Biochemist: A loop tyrosine, followed by leucine, proline and phenylalanine, marks this site on the type IV secretion protein Rhs from Enterobacterales. The binder is a nanobody, and both chains are numbered sequentially.

The target is: MQEGTLRLLTSGELRLARELFHDAINYAKVWIHCDSYLPFGLQQPQRVMAPNGEIYFRSYNYCADFSLADIVRQHLFMHEMTHVWQFQKSYNVRLHGLFFL

The starting binder is: QVQLVESGGGMVQPGGSLRLSCAASGFTFSDYDMSWVRRAPGKGPEWVSTINSRGSYTSYADSVKGRFTISRDNAKNTLYLQMNSLKPEDTALYYCATTSSRRGGKDHHWGQGTQVTVSS

This is the structural model for those sequences.
């Protein structure tokens, strides 16, 4: 339960994310933190935040590999990847067109 | 130099509304994620809400979700918090703050705060 760790996606997490997002996400830019995004640890233990294309879990929800976790944790991971996708597509004109439907 | 100046606080009855503003200067406001943090009398700081630099991501503490709305106007260098359906437990000094970037950045700036008092 050590906070302060930083990692890229695991191969299993990449597989899960690619099933939905394919190549719409630049996965090399997606960092997983076990840490508070907010200063002084103000990110509540059960809160997950993805404000800038990276995902901040507190130790409460953090998994070393979400692809090996239960379905609730896998769903949590995929939900946060939706925020990552939205962040990255803000610079992609073709993906912007999809939002207007 | 970074300055953050909160305004819009005051006294209001339960169920009322207030809109807080935070005027930013001394930095490129549109490059920063921003948060509201509050501190009730005799208690430590409590995170309220966060908005990313582009305004495309918002997040709220469970205690305020559905009642508070964070927003920003990057052309005016201003952060806002619309507070509706106010409750006595919302009474606090409200600060706006720059939120550190993902890693490495530790510069957290906040203003002096604006007092919100909800009482009958």
């Amino acid at each position: 339960m050590q906070e302060g760790t930083l990692r890229l996606l695991t191969s299993g997490e990449l597989r899960l994310a690619r099933e939905l997002f394919h190549d719409a996400i630049n996965y090399a830019k997606v960092w997983i933190h076990c840490d508070s995004y907010l200063p002084f640890g103000l990110q509540q233990p059960q809160r997950v935040m993805a404000p800038n294309g990276e995902i901040y879990f507190r130790s409460y929800n953090y998994c070393a590999d979400f692809s090996l976790a239960d379905i609730v944790r896998q769903h949590l991971f995929m939900h946060e990847m939706t925020h990552v996708w939205q962040f990255q597509k803000s610079y992609n004109v073709r993906l912007h067109g999809l939002f207007f439907l | 130099q970074v300055q953050l100046v909160e305004s819009g606080g005051g006294m209001v009855q339960p169920g009322g509304s207030l809109r807080l503003s935070c005027a930013a200067s001394g930095f490129t406001f549109s490059d920063y994620d921003m948060s509201w943090v509050r501190r009730a009398p005799g208690k430590g700081p409590e995170w309220v809400s966060t908005i990313n630099s582009r305004g495309s991501y918002t997040s709220y503490a469970d205690s305020v979700k559905g009642r508070f709305t964070i927003s920003r106007d990057n052309a005016k260098n201003t952060l806002y918090l619309q507070m509706n359906s106010l409750k006595p437990e919302d009474t606090a000094l409200y600060y706006c703050a720059t939120t550190s970037s993902r890693r490495g950045g530790k510069d957290h700036h906040w203003g002096q705060g604006t007092q919100v008092t909800v009482s009958s």

How do they meet?

Structural biologist: Structures and binding outcomes here are all computed, not measured. That tyrosine, target Y37, meets the binder's CDR1 and CDR3. CDR2 lies against target P51 and a helix bearing Y91, while framework residues cover target L38, F40 and L42. Each design is compared with the best so far, the template, initially the starting binder.

Biochemist: Binder N52 hydrogen-bonds to the backbone of target P51, and binder S100 grazes target Y37. Would you expect N52L+S100K to loosen the hold?

Structural biologist: No, the predicted hold is about unchanged, and the template stays. In a shifted pose, L52 rests against target P51 and N52, and K100 forms a salt bridge with target D35. These gains may offset the lost hydrogen bond and lost packing on target M49.

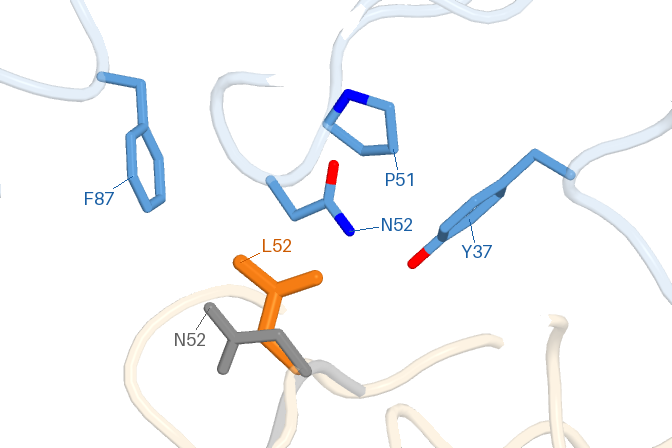
N52L near target Y37, P51, N52 and F87, with the old binder laid onto the new pose, the old side chain gray, the new orange and target residues blue. The close-ups each come from a single predicted structure, whose polar contacts are dashed; a bond that most other predictions lack is treated as absent in the text.

Biochemist: Binder D33 lies against target Y37 and hydrogen-bonds to it. Does the nanobody bind better with D33N+S100G?

Structural biologist: No, it is predicted to bind far worse, and no reliable pose emerges. The bond to the tyrosine may need a charged acceptor, but this pair cannot separate the two mutations.

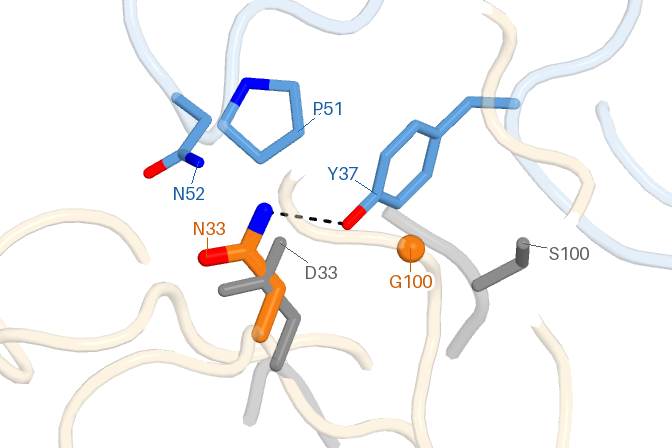
D33N+S100G near target Y37, P51 and N52.

Biochemist: In CDR3, binder H108 rests on target P39. Does H108D make the binder stickier?

Structural biologist: No, less sticky in the prediction, with no dependable placement on the target. A ring suits proline's nonpolar surface, whereas a short carboxylate probably covers it poorly and prefers water.

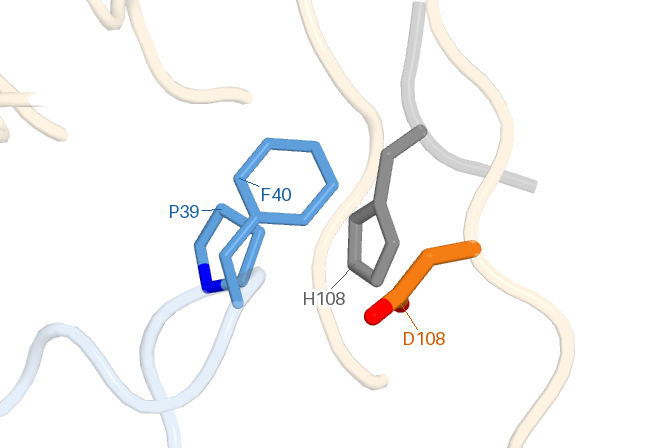
H108D beside target P39 and F40.

Biochemist: Binder G105, also in CDR3, has no steady target contact. Is it correct to say that G105R outperforms the template?

Structural biologist: No, computed performance is on par, so the template stays. Arginine finds no lasting partner either, presumably because this position faces solvent.

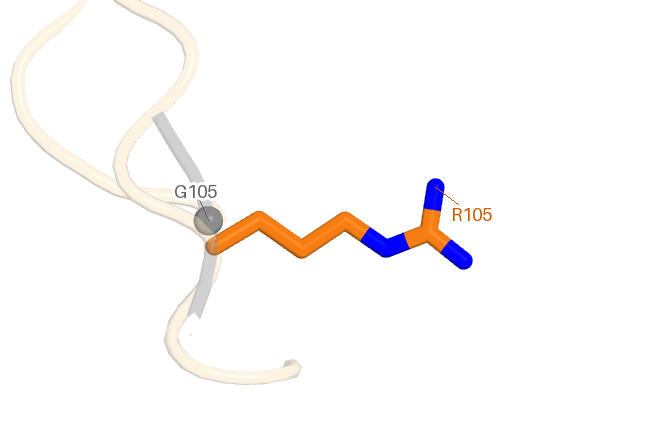
G105R, with no target residue close enough to draw.

Biochemist: Binder R102 leans on target Y56, while binder D33 holds target Y37. Does D33K+R102H do anything to binding at all?

Structural biologist: Yes, it greatly weakens predicted binding, leaving no trustworthy pose. Both designs that replace D33 fare badly, which casts suspicion on that change, although each carries another mutation.

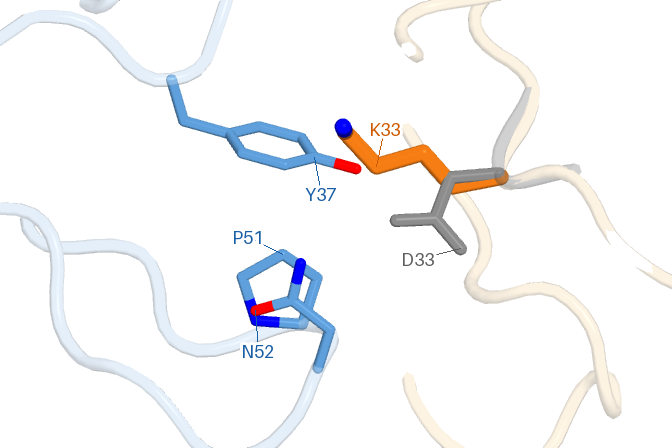
D33K near target Y37, P51 and N52, with the variant laid onto the earlier pose.

Biochemist: In CDR2, binder Y57 touches target M49, A50, P51 and H83, and binder N52 also meets that proline. Would N52W+Y57L be worth keeping?

Structural biologist: Not especially; modelled binding barely changes. The pose shifts, both new side chains reach target F87, and W52 also touches target N52. New hydrophobic packing may compensate for the lost hydrogen bonds to the target backbone at A50 and P51.

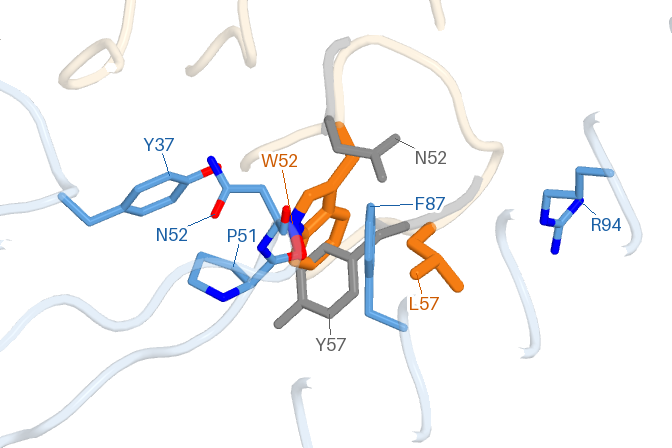
N52W+Y57L near target P51, N52 and F87, with the old binder laid onto the new pose.

Biochemist: Binder T99 sits against target Y37 and L38, and binder R102 against target Y56. Would you expect T99Y+R102N to loosen the hold?

Structural biologist: No, the predicted hold is much the same, so the start remains the template. Y99 contacts target Y37 and hydrogen-bonds to its backbone, while N102 has no steady partner. A gain and a loss may cancel.

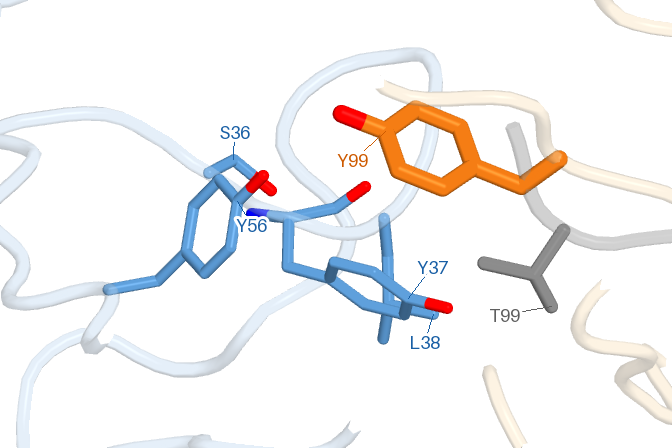
T99Y beside target S36, Y37, L38 and Y56.

Biochemist: Binder R54, in CDR2, hydrogen-bonds to target S90 and Y91. Does the nanobody bind better with R54I+T99A, which also trims that threonine beside target Y37?

Structural biologist: Yes, it is predicted to bind better, and this becomes the template. I54 nestles against target F87, S90, Y91 and R94, its backbone hydrogen-bonding to R94, while A99 still touches target Y37. Binder V37, W47 and T50 gain contacts with target F40, L42 and Y37 respectively, though binder Y57 loses some. The helix's aromatic patch plausibly suits isoleucine, but either mutation could contribute.

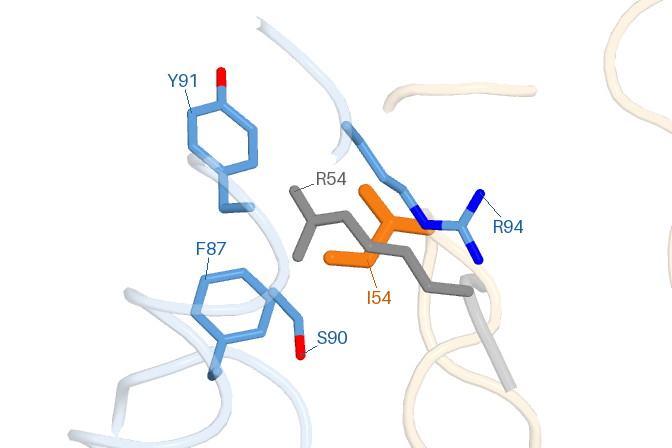
R54I beside target F87, S90, Y91 and R94.

Biochemist: With binder I54 now against that helix, does I54S make the binder stickier?

Structural biologist: No, it is expected to be less sticky. Serine only brushes target R94 and loses the aromatic contacts, suggesting that isoleucine's nonpolar bulk matters in itself.

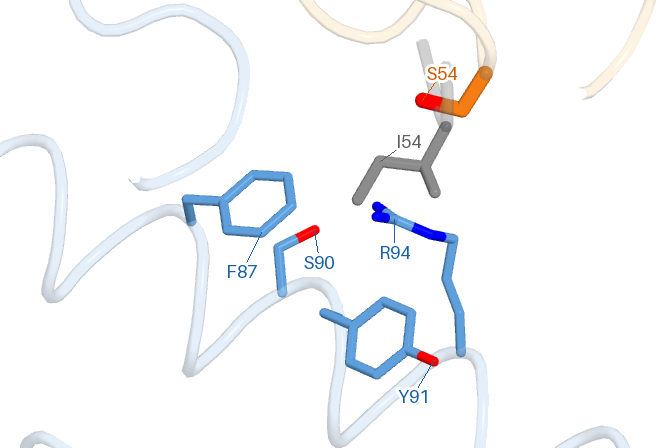
I54S beside target F87, S90, Y91 and R94.

Biochemist: In this template, binder S100 hydrogen-bonds to the backbone of target S36 and Y37 and touches target Y37 and Y56. Does I54R+S100R, changing the helix contact too, outperform the template?

Structural biologist: No, it underperforms in the prediction. R54 reaches target F87 and Y91 but brings positive charge near target R94. R100 keeps the tyrosine contacts without the hydrogen bonds. Both repulsion and lost bonding could be responsible.

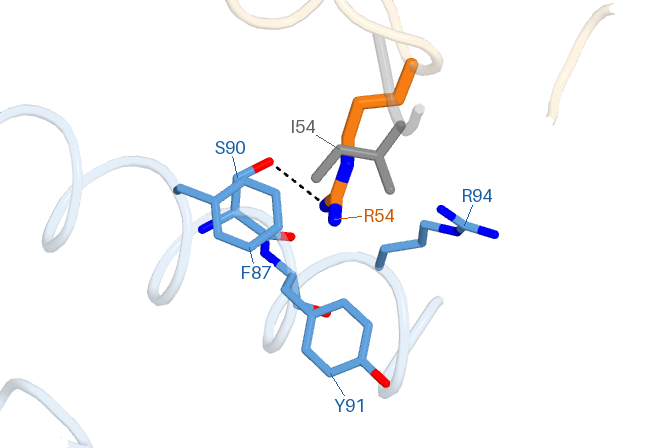
I54R beside target F87, S90, Y91 and R94.

Biochemist: Binder A99 and S100 both lie against target Y37. Does A99Y+S100I do anything to binding?

Structural biologist: Yes, it weakens computed binding. Y99 meets target L38 and P39 instead, and I100 has no steady contact. Binder V37, W47 and T50 lose their recently gained contacts. The larger pair may keep CDR3 from settling against the target loop.

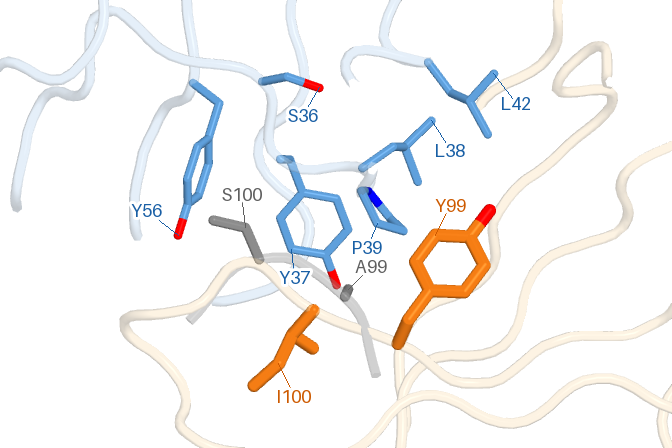
A99Y+S100I near target S36, Y37, L38, P39 and Y56.

Biochemist: Binder N52 touches target P51 and hydrogen-bonds to its backbone. Would N52W alone be worth keeping?

Structural biologist: No, predicted binding declines sharply, with no reliable pose. Tryptophan is tolerated alongside Y57L in a shifted pose, so its bulk may need room that this template does not offer.

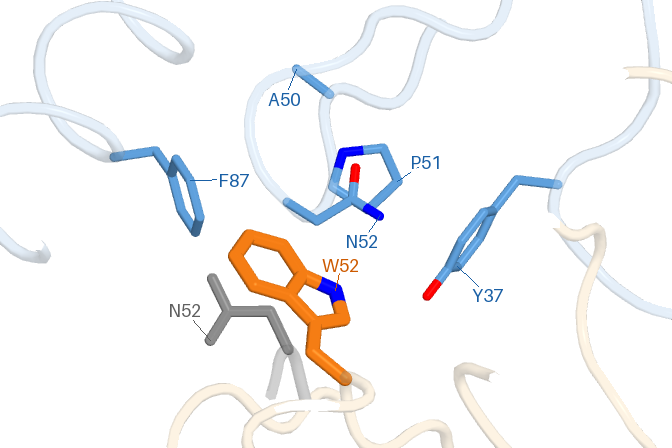
N52W near target Y37, A50, P51, N52 and F87.

Biochemist: In CDR3, binder T98 just grazes target P39, as binder G104 does target L6. Would you expect T98R+G104L to loosen the hold?

Structural biologist: Yes, the predicted hold loosens. Neither new side chain engages the target steadily, and several contacts elsewhere revert to the starting arrangement. Losing such faint contacts explains little; an altered CDR3 shape is one possibility.

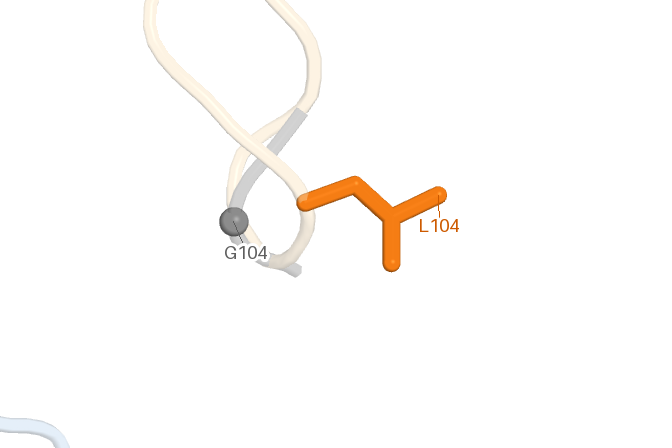
G104L, with the old binder laid onto the new pose and no target residue close enough to draw.

Biochemist: Binder I54 faces the rings of target F87 and Y91. Does the nanobody bind better with I54Y?

Structural biologist: No, modelled binding is worse. Tyrosine still meets target F87, Y91 and R94 but not S90, and binder S100 loses its hydrogen bond to target S36. A compact, branched side chain seems to fit better than a long ring.

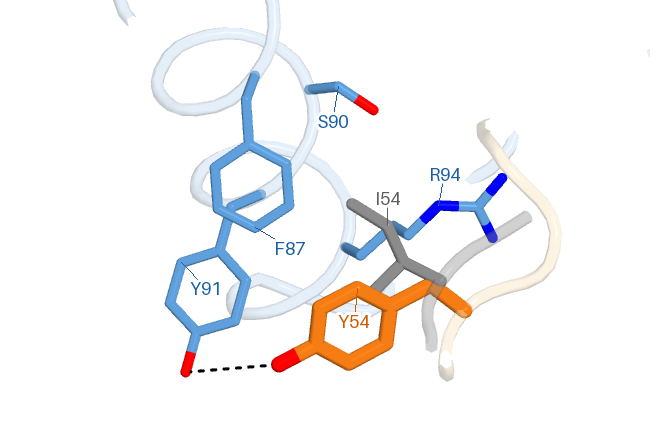
I54Y beside target F87, S90, Y91 and R94.

Biochemist: Binder T50, in CDR2, touches target Y37, while binder G105 still has no steady partner. Does T50M+G105R make the binder stickier?

Structural biologist: Yes, stickier in the prediction, and both mutations enter the template. M50 spans target Y37, L38 and P51. R105 makes no steady contact and is neutral alone in the starting binder, so the gain probably comes from flexible methionine filling a nonpolar space.

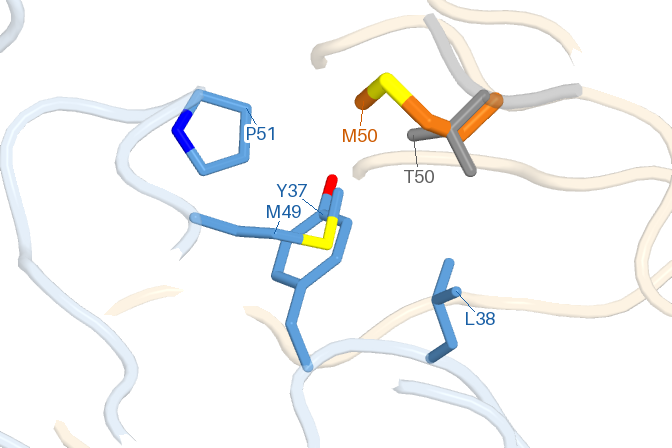
T50M beside target Y37, L38, M49 and P51.

Biochemist: Binder A99 touches target Y37, and binder H108 target P39. Does A99H+H108D outperform the template?

Structural biologist: No, its computed performance is far lower. H99 contacts target Y37 and P39 and bonds to the Y37 backbone, but D108 scarcely reaches the proline. Binder S100 loses its bonds to the target backbone, and binder D33 its bond to target N52. H108D is already unfavorable alone, and histidine at 99 may add crowding.

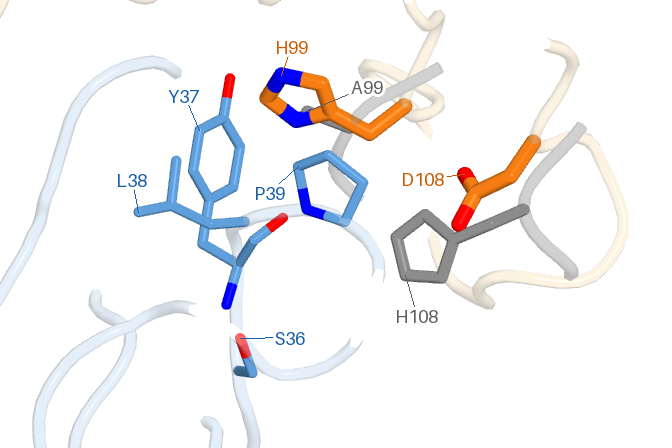
A99H+H108D beside target S36, Y37, L38 and P39.

Biochemist: In the template, binder D33 hydrogen-bonds to both target Y37 and N52. Does D33K alone affect binding?

Structural biologist: Yes, it weakens predicted binding drastically, and no credible pose remains. Lysine is longer, oppositely charged and cannot accept hydrogen bonds at its charged tip. Together with the other replacements here, this suggests the carboxylate is an anchor.

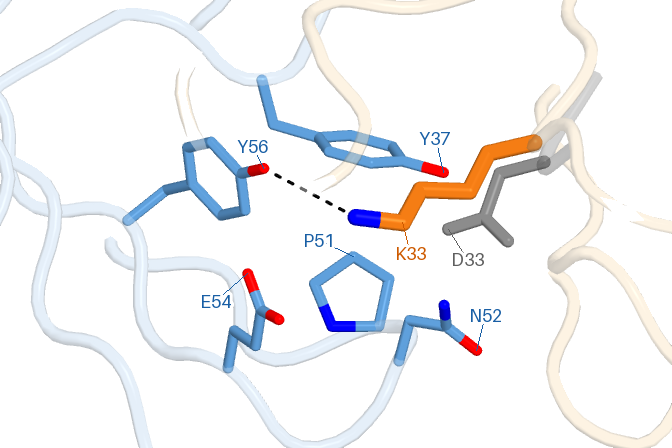
D33K near target Y37, P51, N52, E54 and Y56.

Biochemist: Binder S100 still bonds to the backbone of target S36 and Y37 and touches target Y37 and Y56. Would S100G alone be worth keeping?

Structural biologist: Yes, predicted binding improves, and it joins the template. G100 retains only the backbone-to-backbone bond with target Y37, so its contacts do not explain the gain. Glycine may let CDR3 settle more comfortably. This also points to D33N as the likely problem in D33N+S100G.

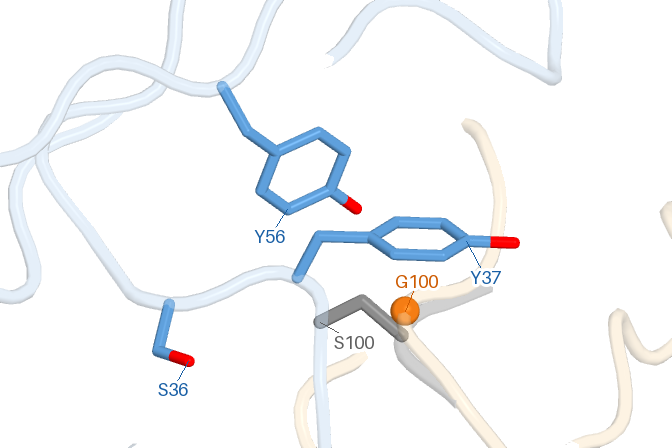
S100G beside target S36, Y37 and Y56.

Biochemist: Which design ranks highest overall?

Structural biologist: The one carrying T50M+R54I+T99A+S100G+G105R. It is predicted to bind far better than the start, with moderate confidence in its interface.

Its sequence is: QVQLVESGGGMVQPGGSLRLSCAASGFTFSDYDMSWVRRAPGKGPEWVSMINSIGSYTSYADSVKGRFTISRDNAKNTLYLQMNSLKPEDTALYYCATAGSRRGRKDHHWGQGTQVTVSS

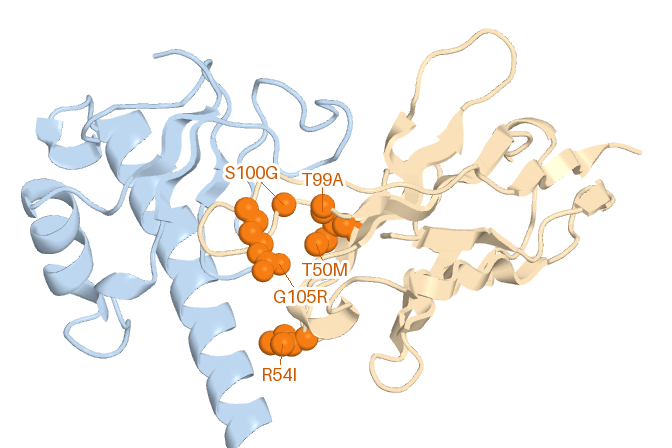
The whole final complex, with the target pale blue, the binder pale orange and side chains that differ from the start as orange spheres.

Biochemist: What does this target want from a binder?

Structural biologist: The predictions favor surrounding target Y37 with an aspartate at binder position 33 for hydrogen bonding, a methionine at 50 for nonpolar packing, and small residues at 99 and 100, where backbone meets backbone. They favor isoleucine at binder 54 against target F87 and Y91, asparagine at 52 for the backbone of target P51, and histidine at 108 over target P39. Framework V37, P45, W47 and W110 cover target L38, F40 and L42, although no mutation tests them.

The predictions disfavor replacing binder D33, putting aspartate at 108, or placing serine, tyrosine or probably arginine at 54. Bulk at binder 52, 99 and 100 is tolerated in some pairs on the starting binder, but accompanies weaker predicted binding in the improved templates.